# Recognition of endoribonuclease YbeY by a nanobody

The surface of endoribonuclease YbeY that this nanobody covers is built from several β-strands, the end of a helix and adjoining loops. It mixes hydrophobic side chains with acidic groups and exposed backbone.

Target sequence: MATNNKVEISIEQKEVKIEPGIKLLMRRTCHAVLLGEEFKDKCEIGIRIVNDEIIQELNRVHRNIDEPTDVLSFPIGENGVYEKNPSTGAVILGDIVINAQRVVEQAEKYRHSVQREFAYLTAHSMLHLLGYDHVNGGLEEVRMREKEEAVLTQLGLAKGTNYYMED

Starting nanobody sequence: QVQLQESGGGLVQPGGSLRLSCAASGSSFIVAFFGWYRQDPGKGRELVALITLTGLTVYAGSVKGRFTISRDNAKNTVYLEMSSLKPEDTAVYYCNAKVVLGGEKAQDFWGQGTQVTVSS

In silico complex, binder last:
Amino acid sequence: MATNNKVEISIEQKEVKIEPGIKLLMRRTCHAVLLGEEFKDKCEIGIRIVNDEIIQELNRVHRNIDEPTDVLSFPIGENGVYEKNPSTGAVILGDIVINAQRVVEQAEKYRHSVQREFAYLTAHSMLHLLGYDHVNGGLEEVRMREKEEAVLTQLGLAKGTNYYMED
Amino acid sequence: QVQLQESGGGLVQPGGSLRLSCAASGSSFIVAFFGWYRQDPGKGRELVALITLTGLTVYAGSVKGRFTISRDNAKNTVYLEMSSLKPEDTAVYYCNAKVVLGGEKAQDFWGQGTQVTVSS
């Protein structure tokens, strides 16, 4: 079922060991979000897995907030209009930057696996790349959380479910 | 404000090579995406190559395998290495940057354009 989606994932930090299967899980998460949104085009997405220091600098410049955060999204498109790779026709959605240190902290805080937390942040960010926004709160935020949990359930990562490192 | 300074265009024979550069300058900004676009007289502007913050690259089919885009994040500079140039590559080449400033919405910035002419 996998489309010709291209998810480029780079690990740019050493503070957290990224266990085998995390990248595959993140790619599956991107795919699941796209399927759930009935997005028909082939997509290209970049993901950087970084640390507190790197994401803090990005957050300071991008949001004028000099603090680490768990994730930042950099969509190319706006209002459903995307740039396309002219050689493949693929939609270039944008970039996701995930803070591995915050993943570990949040997994412990919320009593979820590290796997679930990576998948959650990936799904959350994918929805942002697709144009969802929770700035106004309320119903849109609830819809995003429902979509995120539906994706996690599809991946076998529903709340309260233990994930095994090897599938 | 962010300013884009292009360089490296010129006249070259078919089969030749050129290297375009575009430096982004200003205070406190991140360039999320750099792109090179080109425009023939009387036609619309087309994407030639694009590179994201994470290094994902995109090329027009007509230049794939001949052009290489790269970026130096420390210098906020994007490069386009053009090889095996053909007369149909003749165009004005524009640098584009999608820039995030101080927590604001991302904005597009464009260079002034640099002429590339491939002629016998």

All structures and effects on binding come from computation, and none has been measured. Each design mutates the template, the best nanobody so far. Residues are numbered sequentially along each chain, not by an antibody scheme.

## 1. Design p.Ser28His/p.Leu56Val

The predicted effect of p.Ser28His/p.Leu56Val is negative, and the template stays. In the template, Ser28 of CDR1 only grazes the target's Arg60 and Val61, while Leu56 of CDR2 rests against its Lys6, Glu8, Glu44 and Ile45. A shorter valine might cover less of that patch, but the mutant cannot be placed reliably, and neither mutation can be singled out.

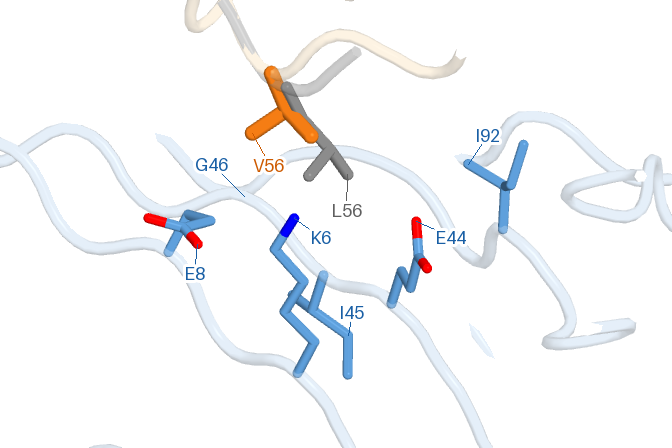
The p.Leu56Val site near target Lys6, Glu8, Glu44 and Ile45, with the old side chain gray, the new one orange and target residues blue. Dashes in these pictures mark polar contacts in a single prediction; some don't hold up in repeat predictions, and the text doesn't count them.

## 2. Design p.Leu56Ile/p.Tyr59Phe

With p.Leu56Ile/p.Tyr59Phe in CDR2, computed binding is essentially unchanged, so neither mutation is kept. Of leucine's target partners, Ile56 retains only Glu8, while the nanobody's Lys98 gains a hydrogen bond to the backbone of target Ile76. Phe59 preserves the hydrogen bond to target Ser87, which comes from the nanobody's main chain and needs no tyrosine hydroxyl.

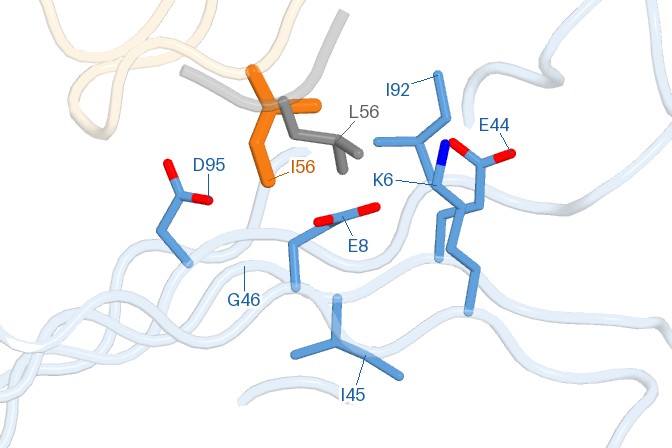
The p.Leu56Ile site with target Lys6, Glu8, Glu44 and Ile45.

## 3. Design p.Ile30Tyr/p.Thr52Tyr

The p.Ile30Tyr/p.Thr52Tyr design is a poorer predicted binder and is set aside. Ile30 of CDR1 had lain against the target helix at Leu58 and Val61, and Thr52 of CDR2 had hydrogen-bonded to target Asp95. A rigid ring may fit badly at either site, although no dependable model of the complex is available to show it.

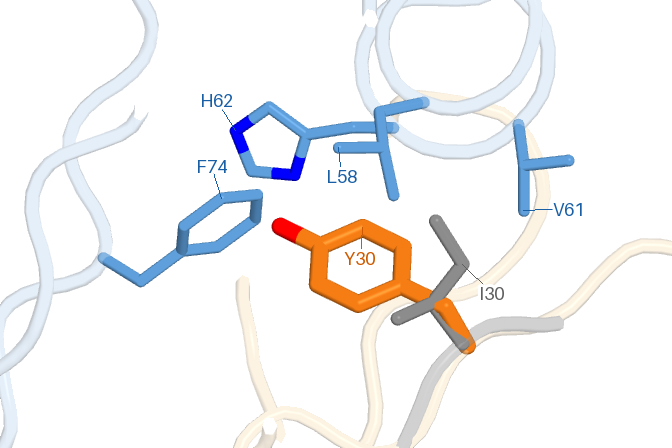
The p.Ile30Tyr mutation laid onto the template's pose, beside target Leu58, Val61, His62 and Phe74.

## 4. Design p.Leu53Val

Computed binding goes up with p.Leu53Val, and this design becomes the template. Like leucine, valine at this CDR2 position touches target Phe74 and bonds through its backbone to Asp95. The nanobody's Phe33 now also reaches Phe74, while its Ile30, Leu56 and Val100 lose contact with target Leu58, Lys6 and His62, respectively. The smaller side chain may let the loops settle more closely around Phe74.

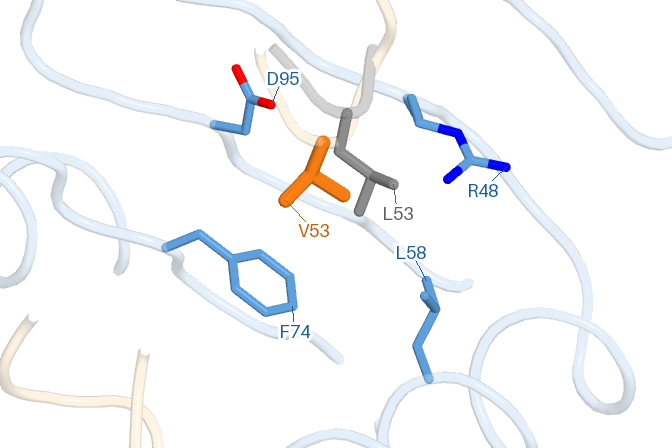
The p.Leu53Val site among target Arg48, Leu58, Phe74 and Asp95.

## 5. Design p.Ser28Gly

The mutation p.Ser28Gly is predicted to destabilize the complex and is dropped. Ser28 has no lasting contact with the target in this template, and the mutant's binding geometry is uncertain. The cost may be indirect, since glycine frees the backbone and could loosen CDR1.

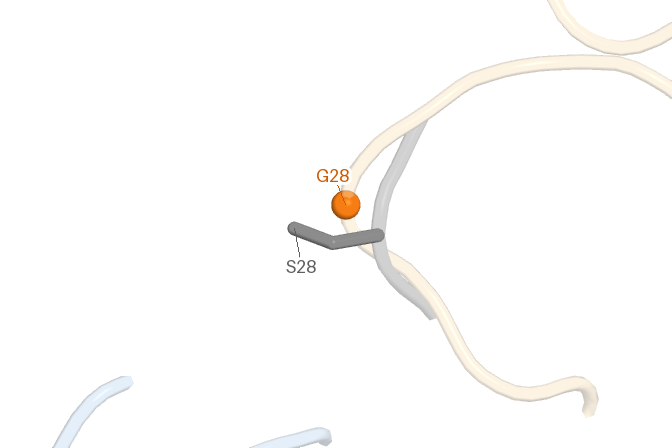
The p.Ser28Gly site, with no target residue near enough to draw.

## 6. Design p.Thr52Arg/p.Leu56Phe

The p.Thr52Arg/p.Leu56Phe design scores far above the template and replaces it. Where Thr52 offered a hydrogen bond to target Asp95, Arg52 forms salt bridges with both Glu44 and Asp95 and bonds to the backbone of Gly94. Its long, positive side chain complements this acidic site.

Leu56 had only brushed target Glu8 in the outgoing template, whereas Phe56 spreads over Glu8, Ile9, Ser10 and Gly46, a strand surface where glycine leaves room for a flat ring. The nanobody's Phe33 and Thr54 also gain packing, although Phe33 leaves target Pro75. Both mutations plausibly help, but their shares cannot be separated.

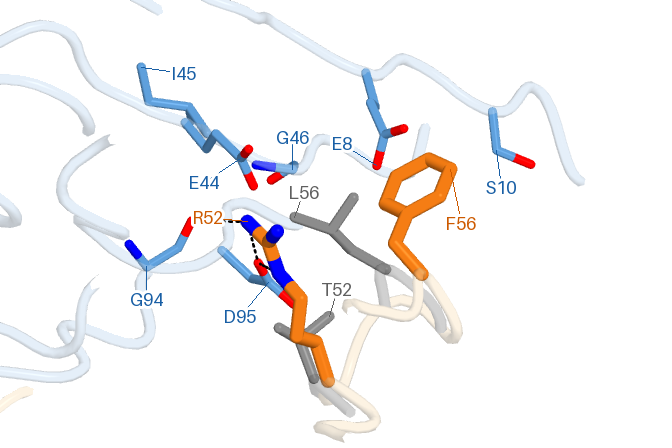
The p.Thr52Arg/p.Leu56Phe sites with target Glu8, Ser10, Glu44, Gly46, Gly94 and Asp95.

## 7. Design p.Phe33Tyr

The predicted effect of p.Phe33Tyr is neutral, and phenylalanine stays. This CDR1 ring still sits against target Phe74, Ile76 and Asp95, and tyrosine adds hydrogen bonds to the backbone of Phe74 and Asp95. The cost of taking a hydroxyl out of water may offset them, as may the lost packing of framework Tyr37 and Leu47 against target Glu83.

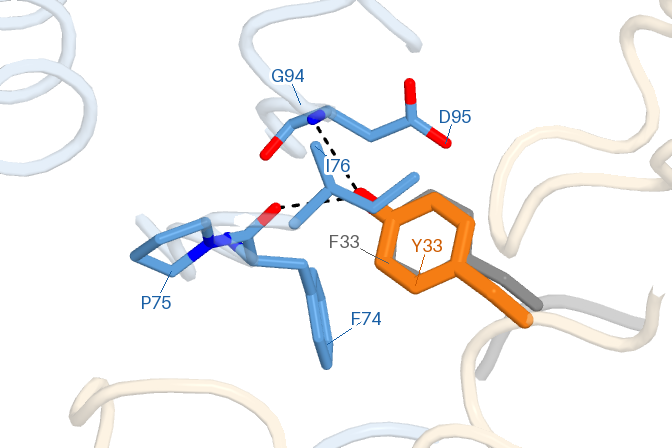
The p.Phe33Tyr site with target Phe74, Ile76 and Asp95.

## 8. Design p.Tyr59Arg

The p.Tyr59Arg design scores about level with the template and is not adopted. The main-chain hydrogen bond to target Ser87 survives, although the nanobody's Phe56 slips off target Ser10. As with phenylalanine earlier, the side chain at position 59 seems to matter little.

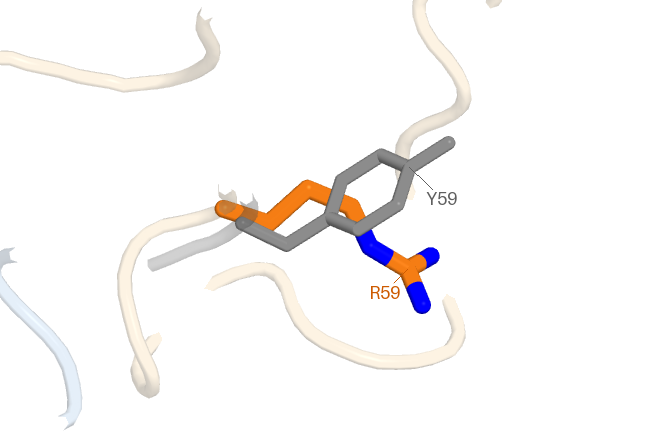
The p.Tyr59Arg site, with no target residue within drawing range.

## 9. Design p.Ser28Ile/p.Val31Asn

Computed binding goes down sharply with p.Ser28Ile/p.Val31Asn, and the pair is discarded. Position 28 still has no stable target partner, and Asn31, like valine, only skims the helix near target His62. The losses lie elsewhere: Ile30 no longer packs against target His62, Arg52 loses its bond to Gly94, and Phe56 leaves Ile9. Either mutation may reshape CDR1 and thereby shift the nanobody.

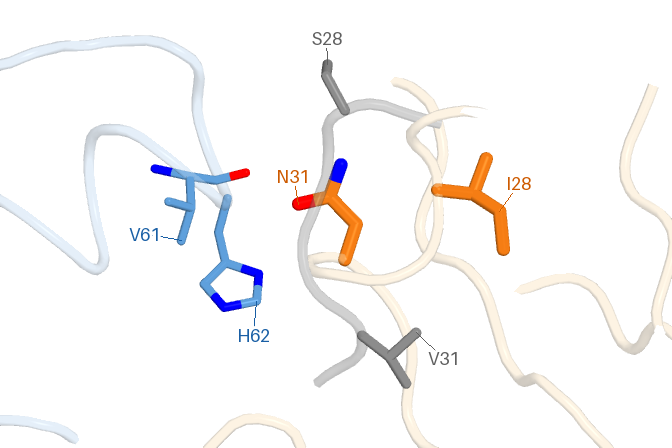
The p.Ser28Ile/p.Val31Asn sites with target Val61 and His62.

## 10. Design p.Leu50Val

The mutation p.Leu50Val gives a much poorer predicted binder, so the template stands. Leu50 of CDR2 lightly touches target Ile76 and Ile92, and valine falls short of both. Despite some new packing elsewhere, the nanobody's Phe33 parts from target Phe74 and Asp95, and its Tyr37 from Glu83. Leucine may serve mainly to support its neighbors.

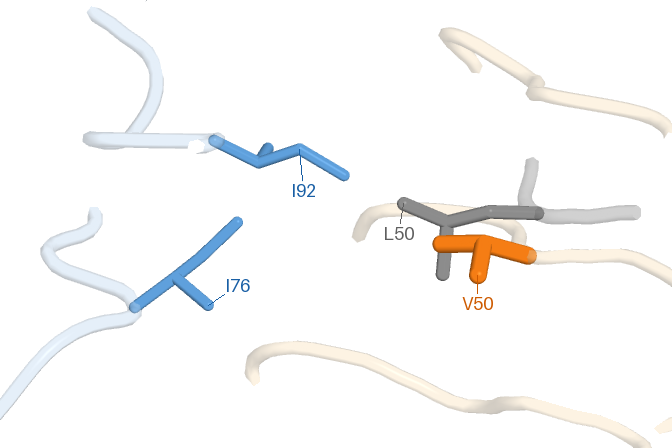
The p.Leu50Val site with target Ile76 and Ile92.

## 11. Design p.Val100Ile

Computed binding holds steady with p.Val100Ile in CDR3, which is not carried forward. Both side chains lean on target Phe74, and the extra carbon finds no new partner.

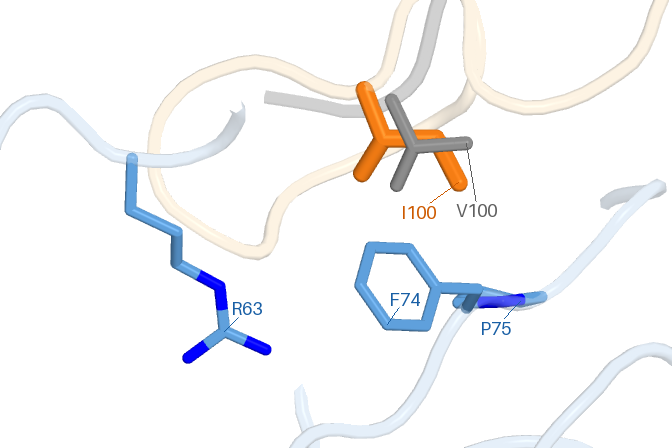
The p.Val100Ile site with target Arg63, Phe74 and Pro75.

## 12. Design p.Leu50Ile

The predicted effect of p.Leu50Ile is strongly negative, and leucine is retained. Isoleucine makes more direct contact than leucine, meeting target Ile76 and Glu83. However, the nanobody's Leu47, Thr54 and Phe56 lose their packing against target Glu83, Ile47 and Ile9, respectively. Valine and isoleucine both branch at the β-carbon, which suggests that this shape disturbs the surrounding side chains.

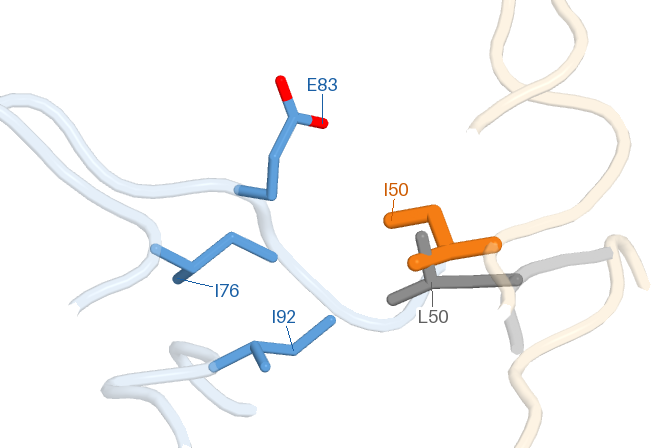
The p.Leu50Ile site with target Ile76, Glu83 and Ile92.

## 13. Design p.Phe33Tyr/p.Ala106Ser

The p.Phe33Tyr/p.Ala106Ser design is a comparable predicted binder, leaving the template in place. Tyr33 again bonds to the target backbone, and also to the Asp95 side chain. In CDR3, Ser106 trades alanine's packing against target Ile76 for a hydrogen bond to its backbone. Meanwhile the nanobody's Val53 and Thr54 lose their main-chain bonds to Asp95, so new bonds appear merely to replace old ones.

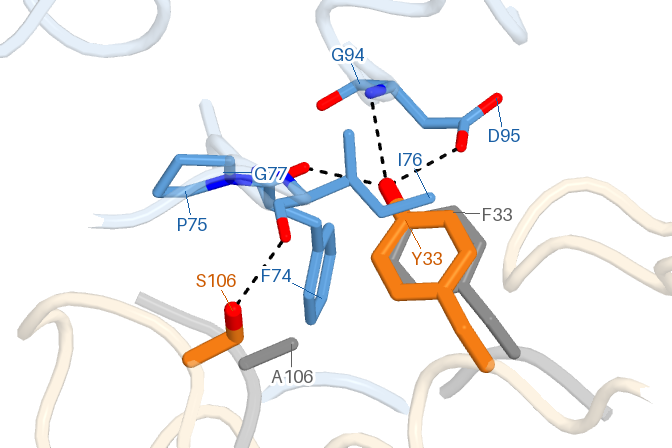
The p.Phe33Tyr/p.Ala106Ser sites with target Phe74, Ile76 and Asp95.

## 14. Design p.Ala106Trp

The p.Ala106Trp design scores far below the template and is abandoned. Tryptophan exchanges alanine's contact with target Ile76 for packing against Gly77 and Glu78 and a bond to the Gly77 backbone. Phe33, Arg52 and Val53 of the nanobody each lose an interaction with target Gly94 or Asp95. The bulky indole may lever the binder away from this central site.

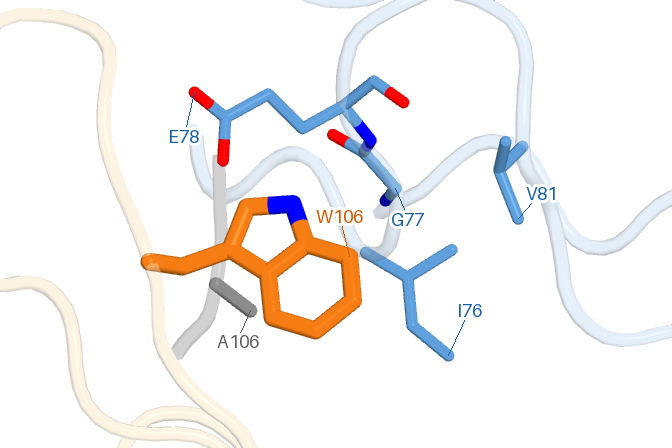
The p.Ala106Trp site with target Ile76, Gly77 and Glu78, the template laid onto the new pose.

## 15. Design p.Ile30Leu/p.Val100Thr

Together, p.Ile30Leu/p.Val100Thr are predicted to stabilize the complex, and both are kept. Leu30 preserves isoleucine's contacts with target Val61 and His62 and adds a backbone-to-backbone hydrogen bond with Val61. Thr100, similar in shape to valine but polar, gives up target Phe74 to bond with the His62 backbone. Helix ends often expose carbonyls, which could explain a gain despite reduced packing by Thr54 and Phe56 and the approach of the nanobody's Glu104 to the like-charged target Asp133. Neither mutation is tested alone.

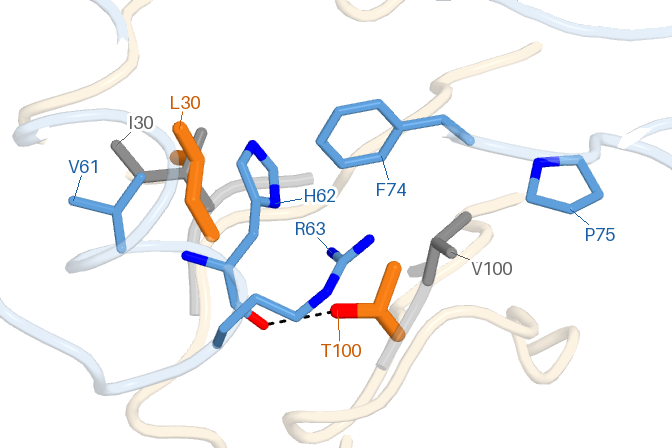
The p.Ile30Leu/p.Val100Thr sites with target Val61, His62 and Phe74.

## What YbeY asks of a binder

The best design overall, p.Ile30Leu/p.Thr52Arg/p.Leu53Val/p.Leu56Phe/p.Val100Thr, is a far better predicted binder than the starting nanobody, and its interface is modelled with confidence.

Final sequence: QVQLQESGGGLVQPGGSLRLSCAASGSSFLVAFFGWYRQDPGKGRELVALIRVTGFTVYAGSVKGRFTISRDNAKNTVYLEMSSLKPEDTAVYYCNAKVTLGGEKAQDFWGQGTQVTVSS

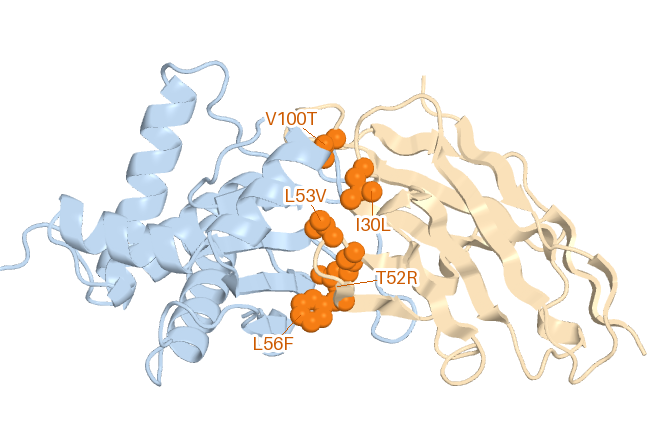
The final complex, with the target pale blue, the nanobody pale orange and the mutated side chains as orange spheres.

The predictions favor a binder anchored by CDR2 around target Asp95. On the nanobody, this means arginine at 52 to bridge the target's Glu44 and Asp95, a compact hydrophobic residue at 53, hydrogen bonding from Thr54, and an aromatic ring at 56 over target Glu8 and Gly46. Another ring at 33 covers target Phe74 and Ile76, while leucine at 30 and a small hydrogen-bond donor at 100 engage the helix end. The gains at 52 and 56, and at 30 and 100, are seen only in pairs.

The predictions disfavor β-branched replacements for the nanobody's Leu50 and a bulky residue at 106. They also favor keeping Ser28, although only glycine is tested there alone. Residues with little target contact can still matter, and added contacts bring no computed benefit when the network around target Gly94 and Asp95 is weakened in exchange.